Side-chain replacements in a minibinder against toxin CptA

The target was toxin CptA from Pseudidiomarina, possibly a single domain of it. Its binding site comprised a strand with a free backbone edge, together with the neighbouring strands, loops and helical residues.

Target sequence: MWQLVVCPWPWLRQPNQLWGIDTHQGRWVQLTDFDQLTWQVHPLSWVTPWGALVMLERAGQPRRWLWLPRSWLGDGQYRRLARWLLRWRQYGRLRISG

Starting 80-residue binder: DLFRIALRLVRAYNEALRAGSDISAAEGTRLAARRLESVPGLSPRDRARFLRFVANSARAIERMRKEGGNKVELLMFHPQ

A model of the two together, with the target as the first chain:
């Protein structure tokens, strides 16, 4: 007797991640990726007391959503990120609409 | 472990950038190698993987600076 076991474990394979962040142009690079592509941060982002949801865009690639829990970043790093994301929502929206 | 070393390197790098220092890719790699000398029980394979990761990351940061001329900060996070 043979049984099929369905084991979708993609969320269990989220290793430690390191990103290079250019805050002036809103460009992020995941340094842990082998190809190290540059992603443009879209001004459409959500910042909550518990985490941030960042939208990343690159031509020729599907849109990418990145959830950054506060507990994963630590309070100091998260507050810096949240402050930047809120300013980028305001500043980046003006650049896109212009 | 390697994560704690990486976290310390990230913090030192960001502090140097905020202070206006310009840290090259070669200097970042040398700093990582010195930190790894103090880690007991580190296999040569893991050491090589970590140093390669540091060198690749430093090159990517230098590319971003060269193209944009901006400060590049590092953001590191880990699952619990």

At the start, binder Glu73, Leu75 and Phe77 formed backbone hydrogen bonds with target Ile21, Trp19 and Gln17, respectively. The binder's third helix lay across target Leu18, Gly20, Val29 and Leu31. Every structure, gain, loss and neutral effect described here was estimated by computation, not measured. Each design was made from, and compared with, the best one so far, called the parent sequence.

Design 1. With A60H and G68Q, the predicted interaction was undermined. Both positions lay in the third helix, where Ala60 had grazed target Leu31 and Gln36, and Gly68 target Gln25. The variant had no reliable pose. Larger side chains may have crowded these margins, but neither replacement was tested alone.

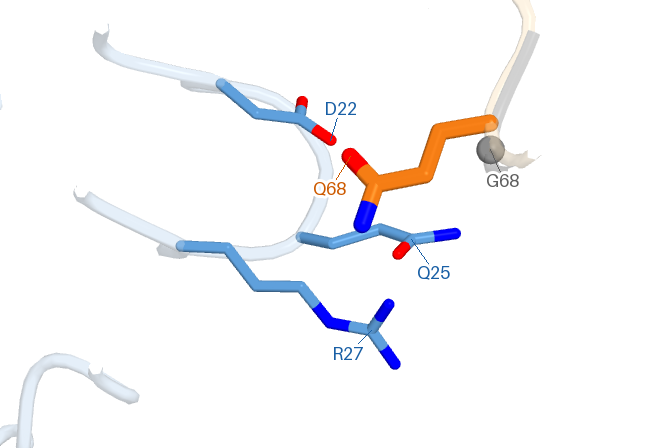
G68Q overlaid on the parent pose near target Asp22, Gln25 and Arg27, with the old residue gray, the new one orange and the target blue. Only one of the repeated predictions is pictured each time, with dashes for its possible hydrogen bonds; the text follows the consensus of the predictions, so the two can differ.

Design 2. The binder carried N70T and L74A; predicted affinity decreased relative to the parent sequence. Loop residue Asn70 had hydrogen-bonded to target His24, while strand residue Leu74 had lightly touched target Leu18 and its surroundings. No dependable complex emerged, perhaps because the shorter side chains could not reach these partners.

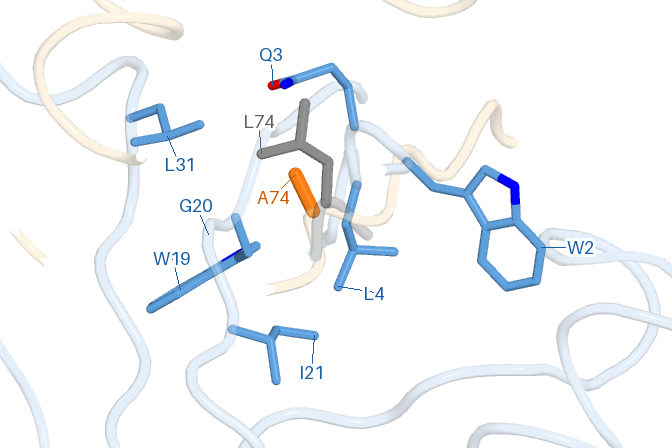
L74A with target Trp19, Gly20, Ile21 and Leu31.

Design 3. The modelled interface for F3V with F53M was likely worse than that of the parent sequence. Phe3, in the first helix, had rested against target Asn16, and Phe53, in the third, against target Leu18 and Thr32. Lost aromatic packing was a plausible cause, although the variant's placement was uncertain.

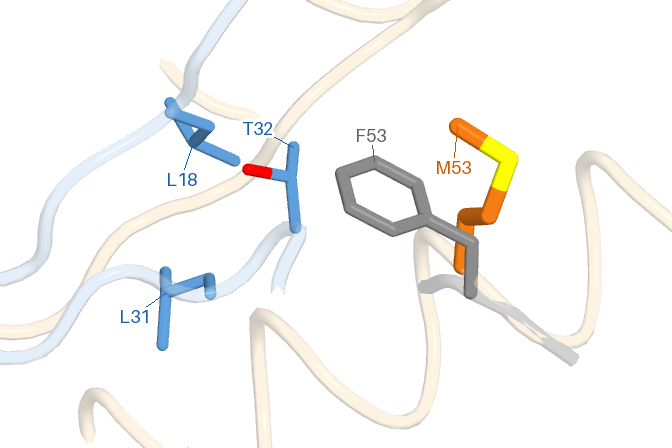
F53M overlaid on the parent pose beside target Leu18, Leu31 and Thr32.

Design 4. In the V72E variant, predicted recognition of the target was poorer than in the parent sequence. Val72, just before the binder strand, had covered target Gly20 and Ile21. No trustworthy pose remained. A carboxylate probably suited neither this nonpolar contact nor the nearby target Asp22.

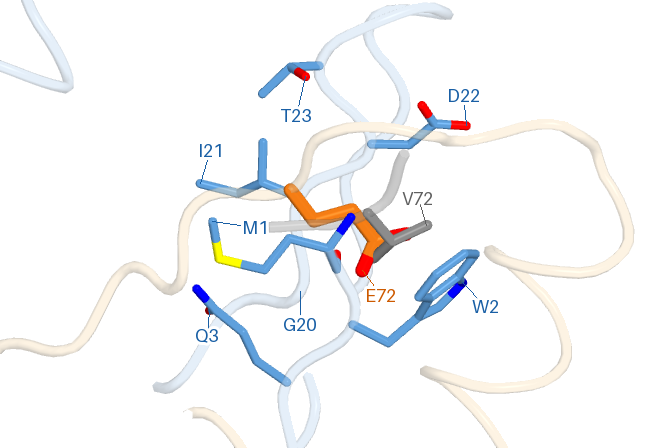
V72E with target Gly20, Ile21, Asp22 and Thr23.

Design 5. With F3T, the predicted interaction was essentially undisturbed. Threonine hydrogen-bonded to target Asn16 where phenylalanine had packed, and binder Met64 gained contact with target Ile21. The ring therefore seemed dispensable beside this polar loop. The starting binder remained the parent sequence.

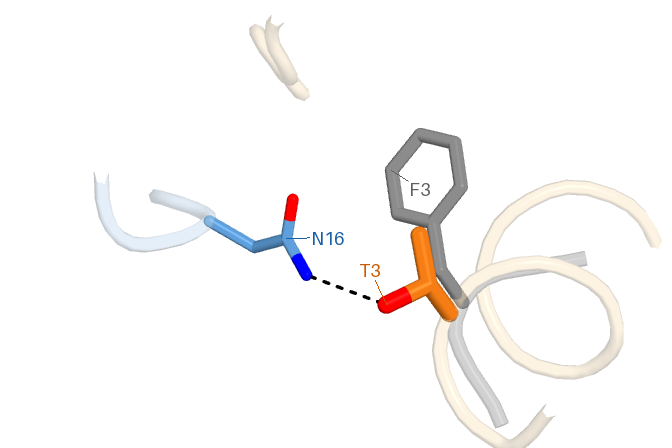
F3T beside target Asn16.

Design 6. The binder carried F53S and M64Y; predicted affinity fell below that of the parent sequence. From the third helix, Phe53 had covered target Leu18 and Thr32, and Met64 target Gly20, Asp22 and Val29. The variant could not be placed reliably. Serine may have left a gap, or tyrosine may have fitted less readily than flexible methionine.

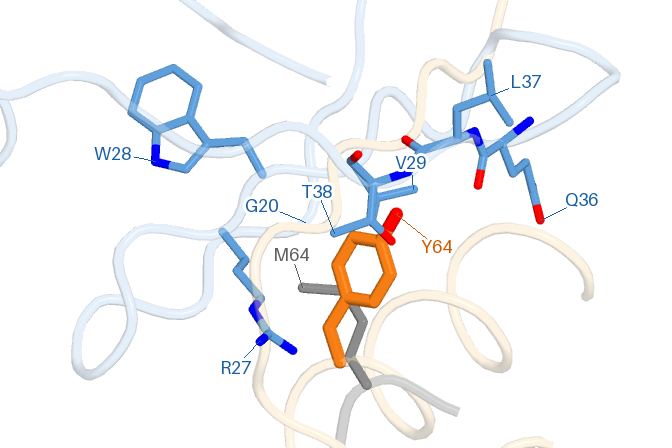
M64Y overlaid on the parent pose near target Gly20, Arg27, Val29 and Gln36.

Design 7. The modelled interface for F77V was likely far better than that of the parent sequence. Valine kept the backbone bond to target Gln17 and the packing against target Leu68, Trp72 and Leu73, but gave up target Trp19. The pose shifted, and binder Arg63, Met76 and His78 gained hydrogen bonds to target Gln36, Gln77 and Trp72, respectively. A compact, strand-favoring side chain probably let the binder seat more closely. F77V was carried forward.

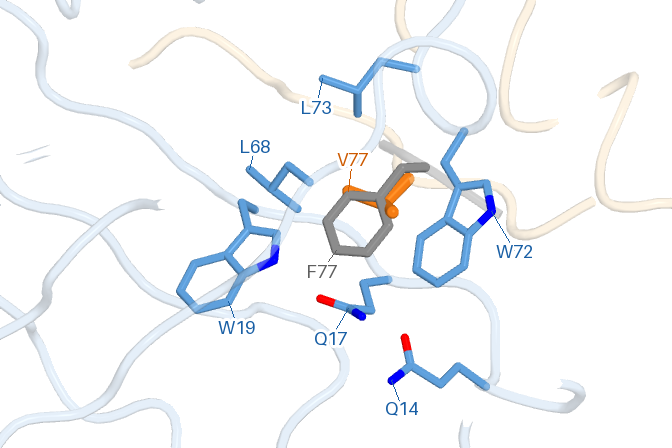
F77V among target Gln17, Trp19, Leu68, Trp72 and Leu73.

Design 8. In the variant with E73K and L75A, predicted recognition was about equal to that of the parent sequence. The pose differed, however: the backbone at binder position 73 switched from target Ile21 to Gln17 and Trp19. Ala75 bonded to target Trp19 and Ile21 but lacked leucine's packing against target Ile21, Trp28, Leu73 and Gln77. The altered strand pairing may have compensated for that loss. Neither replacement was kept.

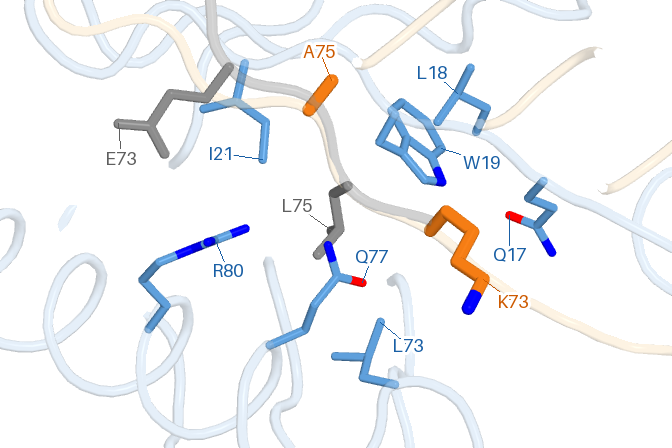
L75A and E73K with target Gln17, Trp19, Ile21 and Arg80.

Design 9. With F53Y and V77S, the predicted interaction was severely undermined, and no reliable pose was found. Serine probably served the hydrophobic patch of target Leu68, Trp72 and Leu73 less well than valine had. Tyrosine also added a hydroxyl to the ring that had covered target Leu18 and Thr32, so either change could have been responsible.

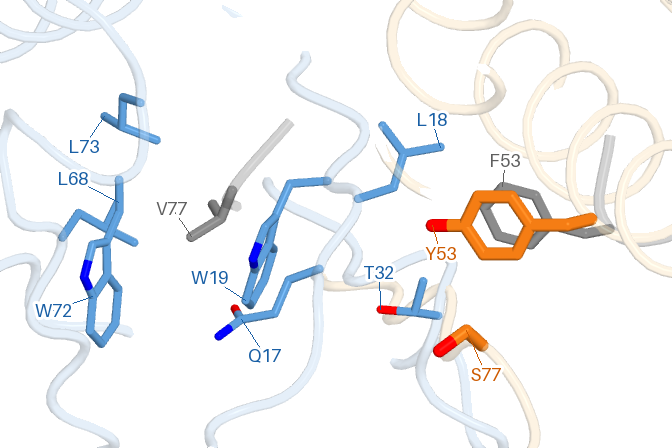
V77S and F53Y overlaid on the parent pose near target Leu18, Thr32, Leu68 and Trp72.

Design 10. The binder carried V72P; predicted affinity increased relative to the parent sequence. Proline preserved the packing against target Gly20 and Ile21. Binder Glu73 gained contact with target Thr23, while binder Pro79 lost target Asn16. The ring may have steadied the loop while keeping it nonpolar. V72P was carried forward.

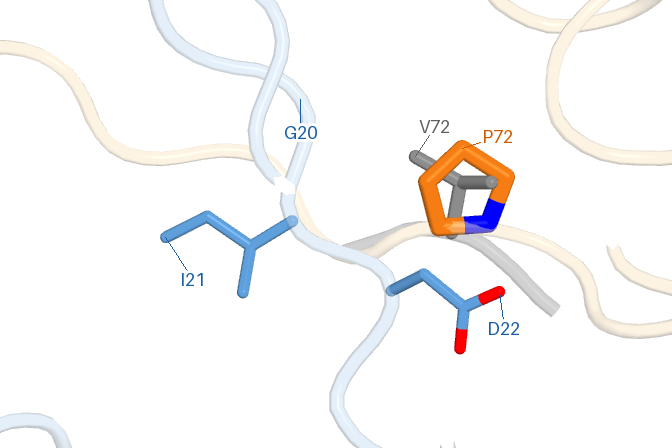
V72P beside target Gly20, Ile21 and Asp22.

Design 11. The modelled interface for R63E with P79F was likely far worse than that of the parent sequence. In the third helix, Glu63 lost arginine's hydrogen bonds to target Gln36 and found no stable partner. Near the binder's end, Phe79 kept target Trp72 but exchanged target Pro15 for Cys7. The pose shifted, and binder Pro72 lost its packing. Both the missing donor and the added bulk could have contributed.

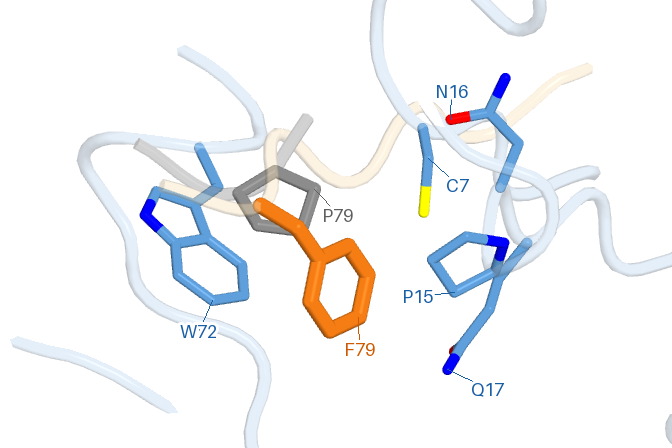
P79F with target Cys7, Pro15 and Trp72.

Design 12. In the variant with F3N and I61E, predicted recognition was far poorer than in the parent sequence. Phe3 had contacted target Asn16, and third-helix Ile61 had brushed target Leu31; the new pose was unresolved. Since position 3 had accepted threonine, a charge near that leucine was the likelier, though unproven, cause.

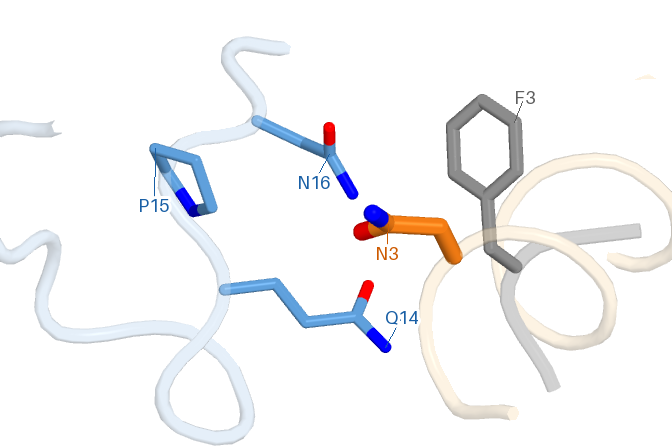
F3N overlaid on the parent pose near target Gln14, Pro15 and Asn16.

Design 13. With F3S and E73M, the predicted interaction was greatly weakened. Serine removed the ring beside target Asn16, and methionine replaced a glutamate that had touched target Thr23 and formed a salt bridge with target Arg80. Losing that charge may have mattered, but there was no dependable structure and the two effects could not be separated.

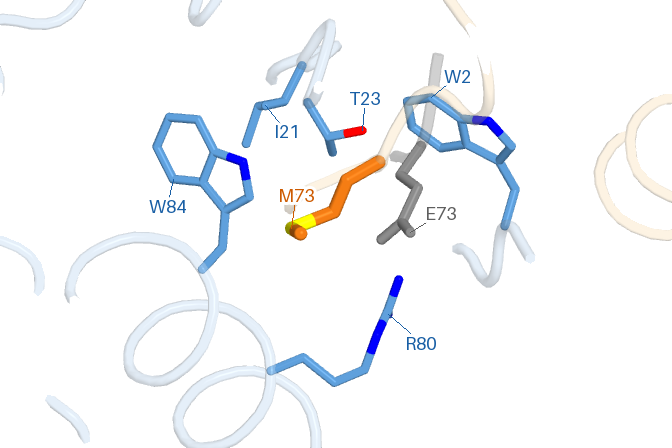
E73M with target Ile21, Thr23 and Arg80.

Design 14. The binder carried R63H and H78F; predicted affinity dropped far below that of the parent sequence. Arg63 had hydrogen-bonded to target Gln36, and loop residue His78 to target Asn16 and, through its backbone, Trp72. No convincing pose emerged. Histidine may have lacked arginine's reach, and phenylalanine offered no side-chain hydrogen bond.

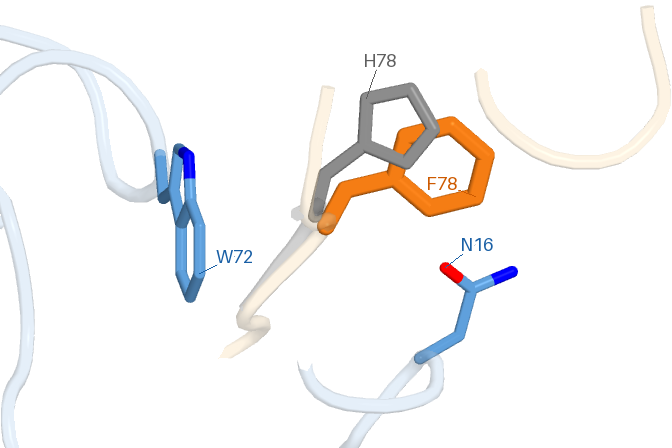
H78F with target Asn16 and Trp72.

Design 15. The modelled interface for E67S with K71D was likely better than that of the parent sequence. Third-helix position 67 went from grazing target Thr38 to grazing target Gln25, and loop position 71 had no lasting contact before or after. Elsewhere, binder Leu7 and Val10 took over from Phe53 on target Leu18, binder Phe3 reached target Thr32, and binder Arg18 moved away from the like-charged target Arg80. Contacts at the replaced positions did not explain the gain. Both replacements were carried forward.

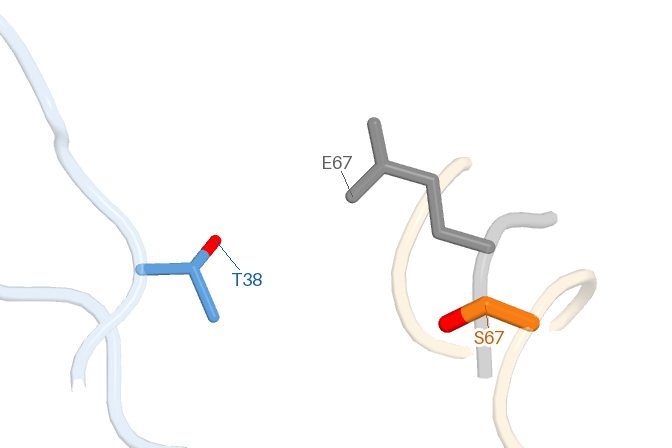
E67S near target Thr38.

Design 16. In the variant with N56Q and P72I, predicted recognition was improved over the parent sequence. Pro72 had by then only skimmed target Ile21, whereas Ile72 packed against target Gly20, Ile21 and Asp22. Third-helix position 56 stayed in marginal contact with target Gln36. Binder Ile61 gained target Leu31 and binder Asn70 gained target Asp22, though other contacts lapsed, including Asn70's hydrogen bond to target His24. Fuller nonpolar coverage plausibly helped, but P72I was not isolated. Both replacements were kept.

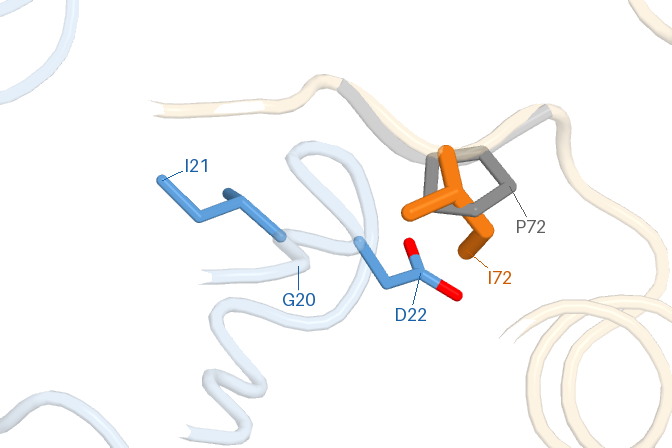
P72I beside target Gly20, Ile21 and Asp22.

Design 17. Due to L74K, the predicted interaction was severely undermined. Leu74 had packed against target Leu18 from the binder strand, and the variant had no credible pose. Placing a charge against that hydrophobic side chain was probably costly.

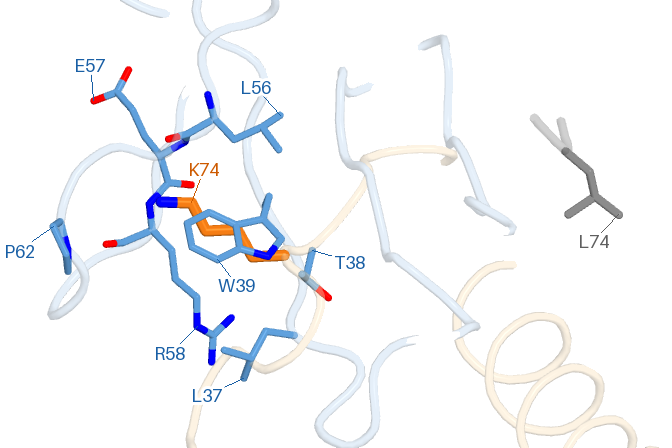
L74K overlaid on the parent pose, with target Leu37, Thr38, Trp39 and Leu56 drawn.

Design 18. The binder carried E73G; predicted affinity decreased sharply relative to the parent sequence. Glycine kept the backbone bond to target Ile21 but lost the packing against target Thr23, and binder Asn70 lost its contacts with target Asp22 and His24. Removing the side chain probably loosened both the strand and the preceding loop.

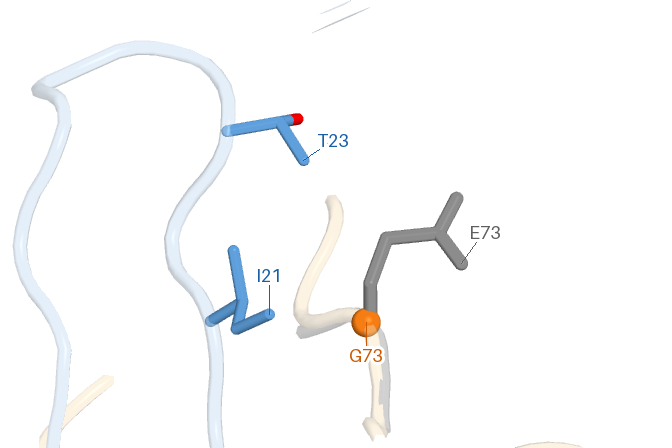
E73G beside target Ile21 and Thr23.

Design 19. The modelled interface for F53Y with E73V was likely far worse than that of the parent sequence. Phe53 had again been resting on target Leu18 and Thr32, while Glu73 had paired with target Ile21 and touched Thr23. The variant's placement was uncertain. Either the added hydroxyl or the shorter, branched strand residue could have fitted poorly.

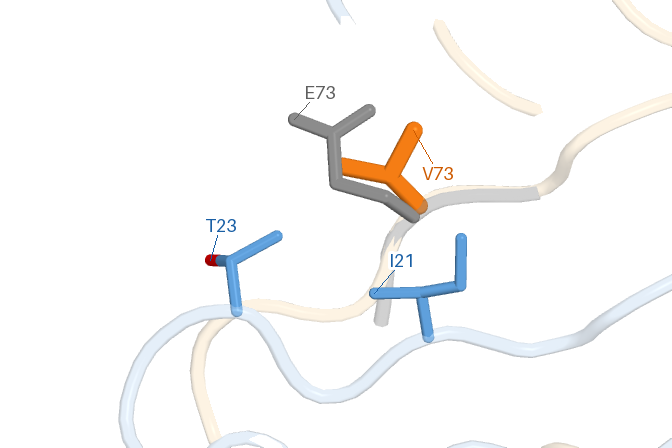
E73V beside target Ile21 and Thr23.

Design 16 was the best overall. It differed from the start by N56Q, E67S, K71D, V72I and F77V, had a confidently modelled interface, and was predicted to bind far better.

Final sequence: DLFRIALRLVRAYNEALRAGSDISAAEGTRLAARRLESVPGLSPRDRARFLRFVAQSARAIERMRKSGGNDIELLMVHPQ

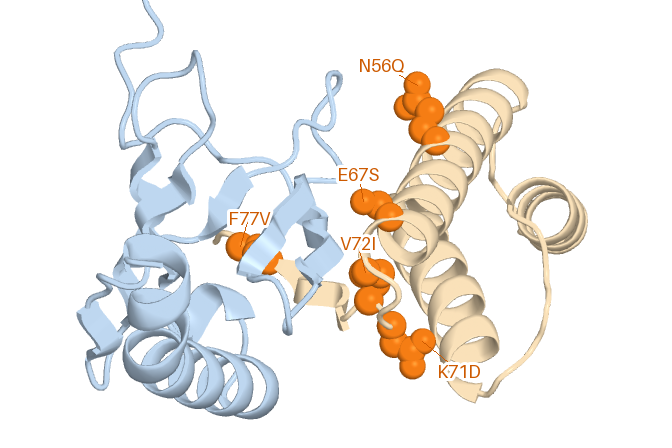
The final complex, with the target pale blue, the binder pale orange and side chains that differ from the start as orange spheres.

The predictions favored a binder strand whose positions 73, 75 and 77 paired with target Ile21, Trp19 and Gln17. The clearest preferences on the binder were compact valine over phenylalanine at 77, a nonpolar residue such as isoleucine at 72, leucine at 74, and glutamate over glycine at 73. Binder Leu75 supplied hydrophobic packing, although alanine was tolerated alongside E73K in a different pose.

Beside the strand, the favored binder used hydrophobic Phe53, Ile61 and Met64 to cover target Leu18, Leu31 and Val29. Binder Arg63, Asn70 and His78 added hydrogen bonds to target Gln36, Asp22 and Asn16. These six binder positions were varied only in paired replacements, so their individual importance was less certain. The predictions argued against glutamate at 72, lysine at 74 and glycine at 73 and, more tentatively, against polar groups at 53, 61 and 77.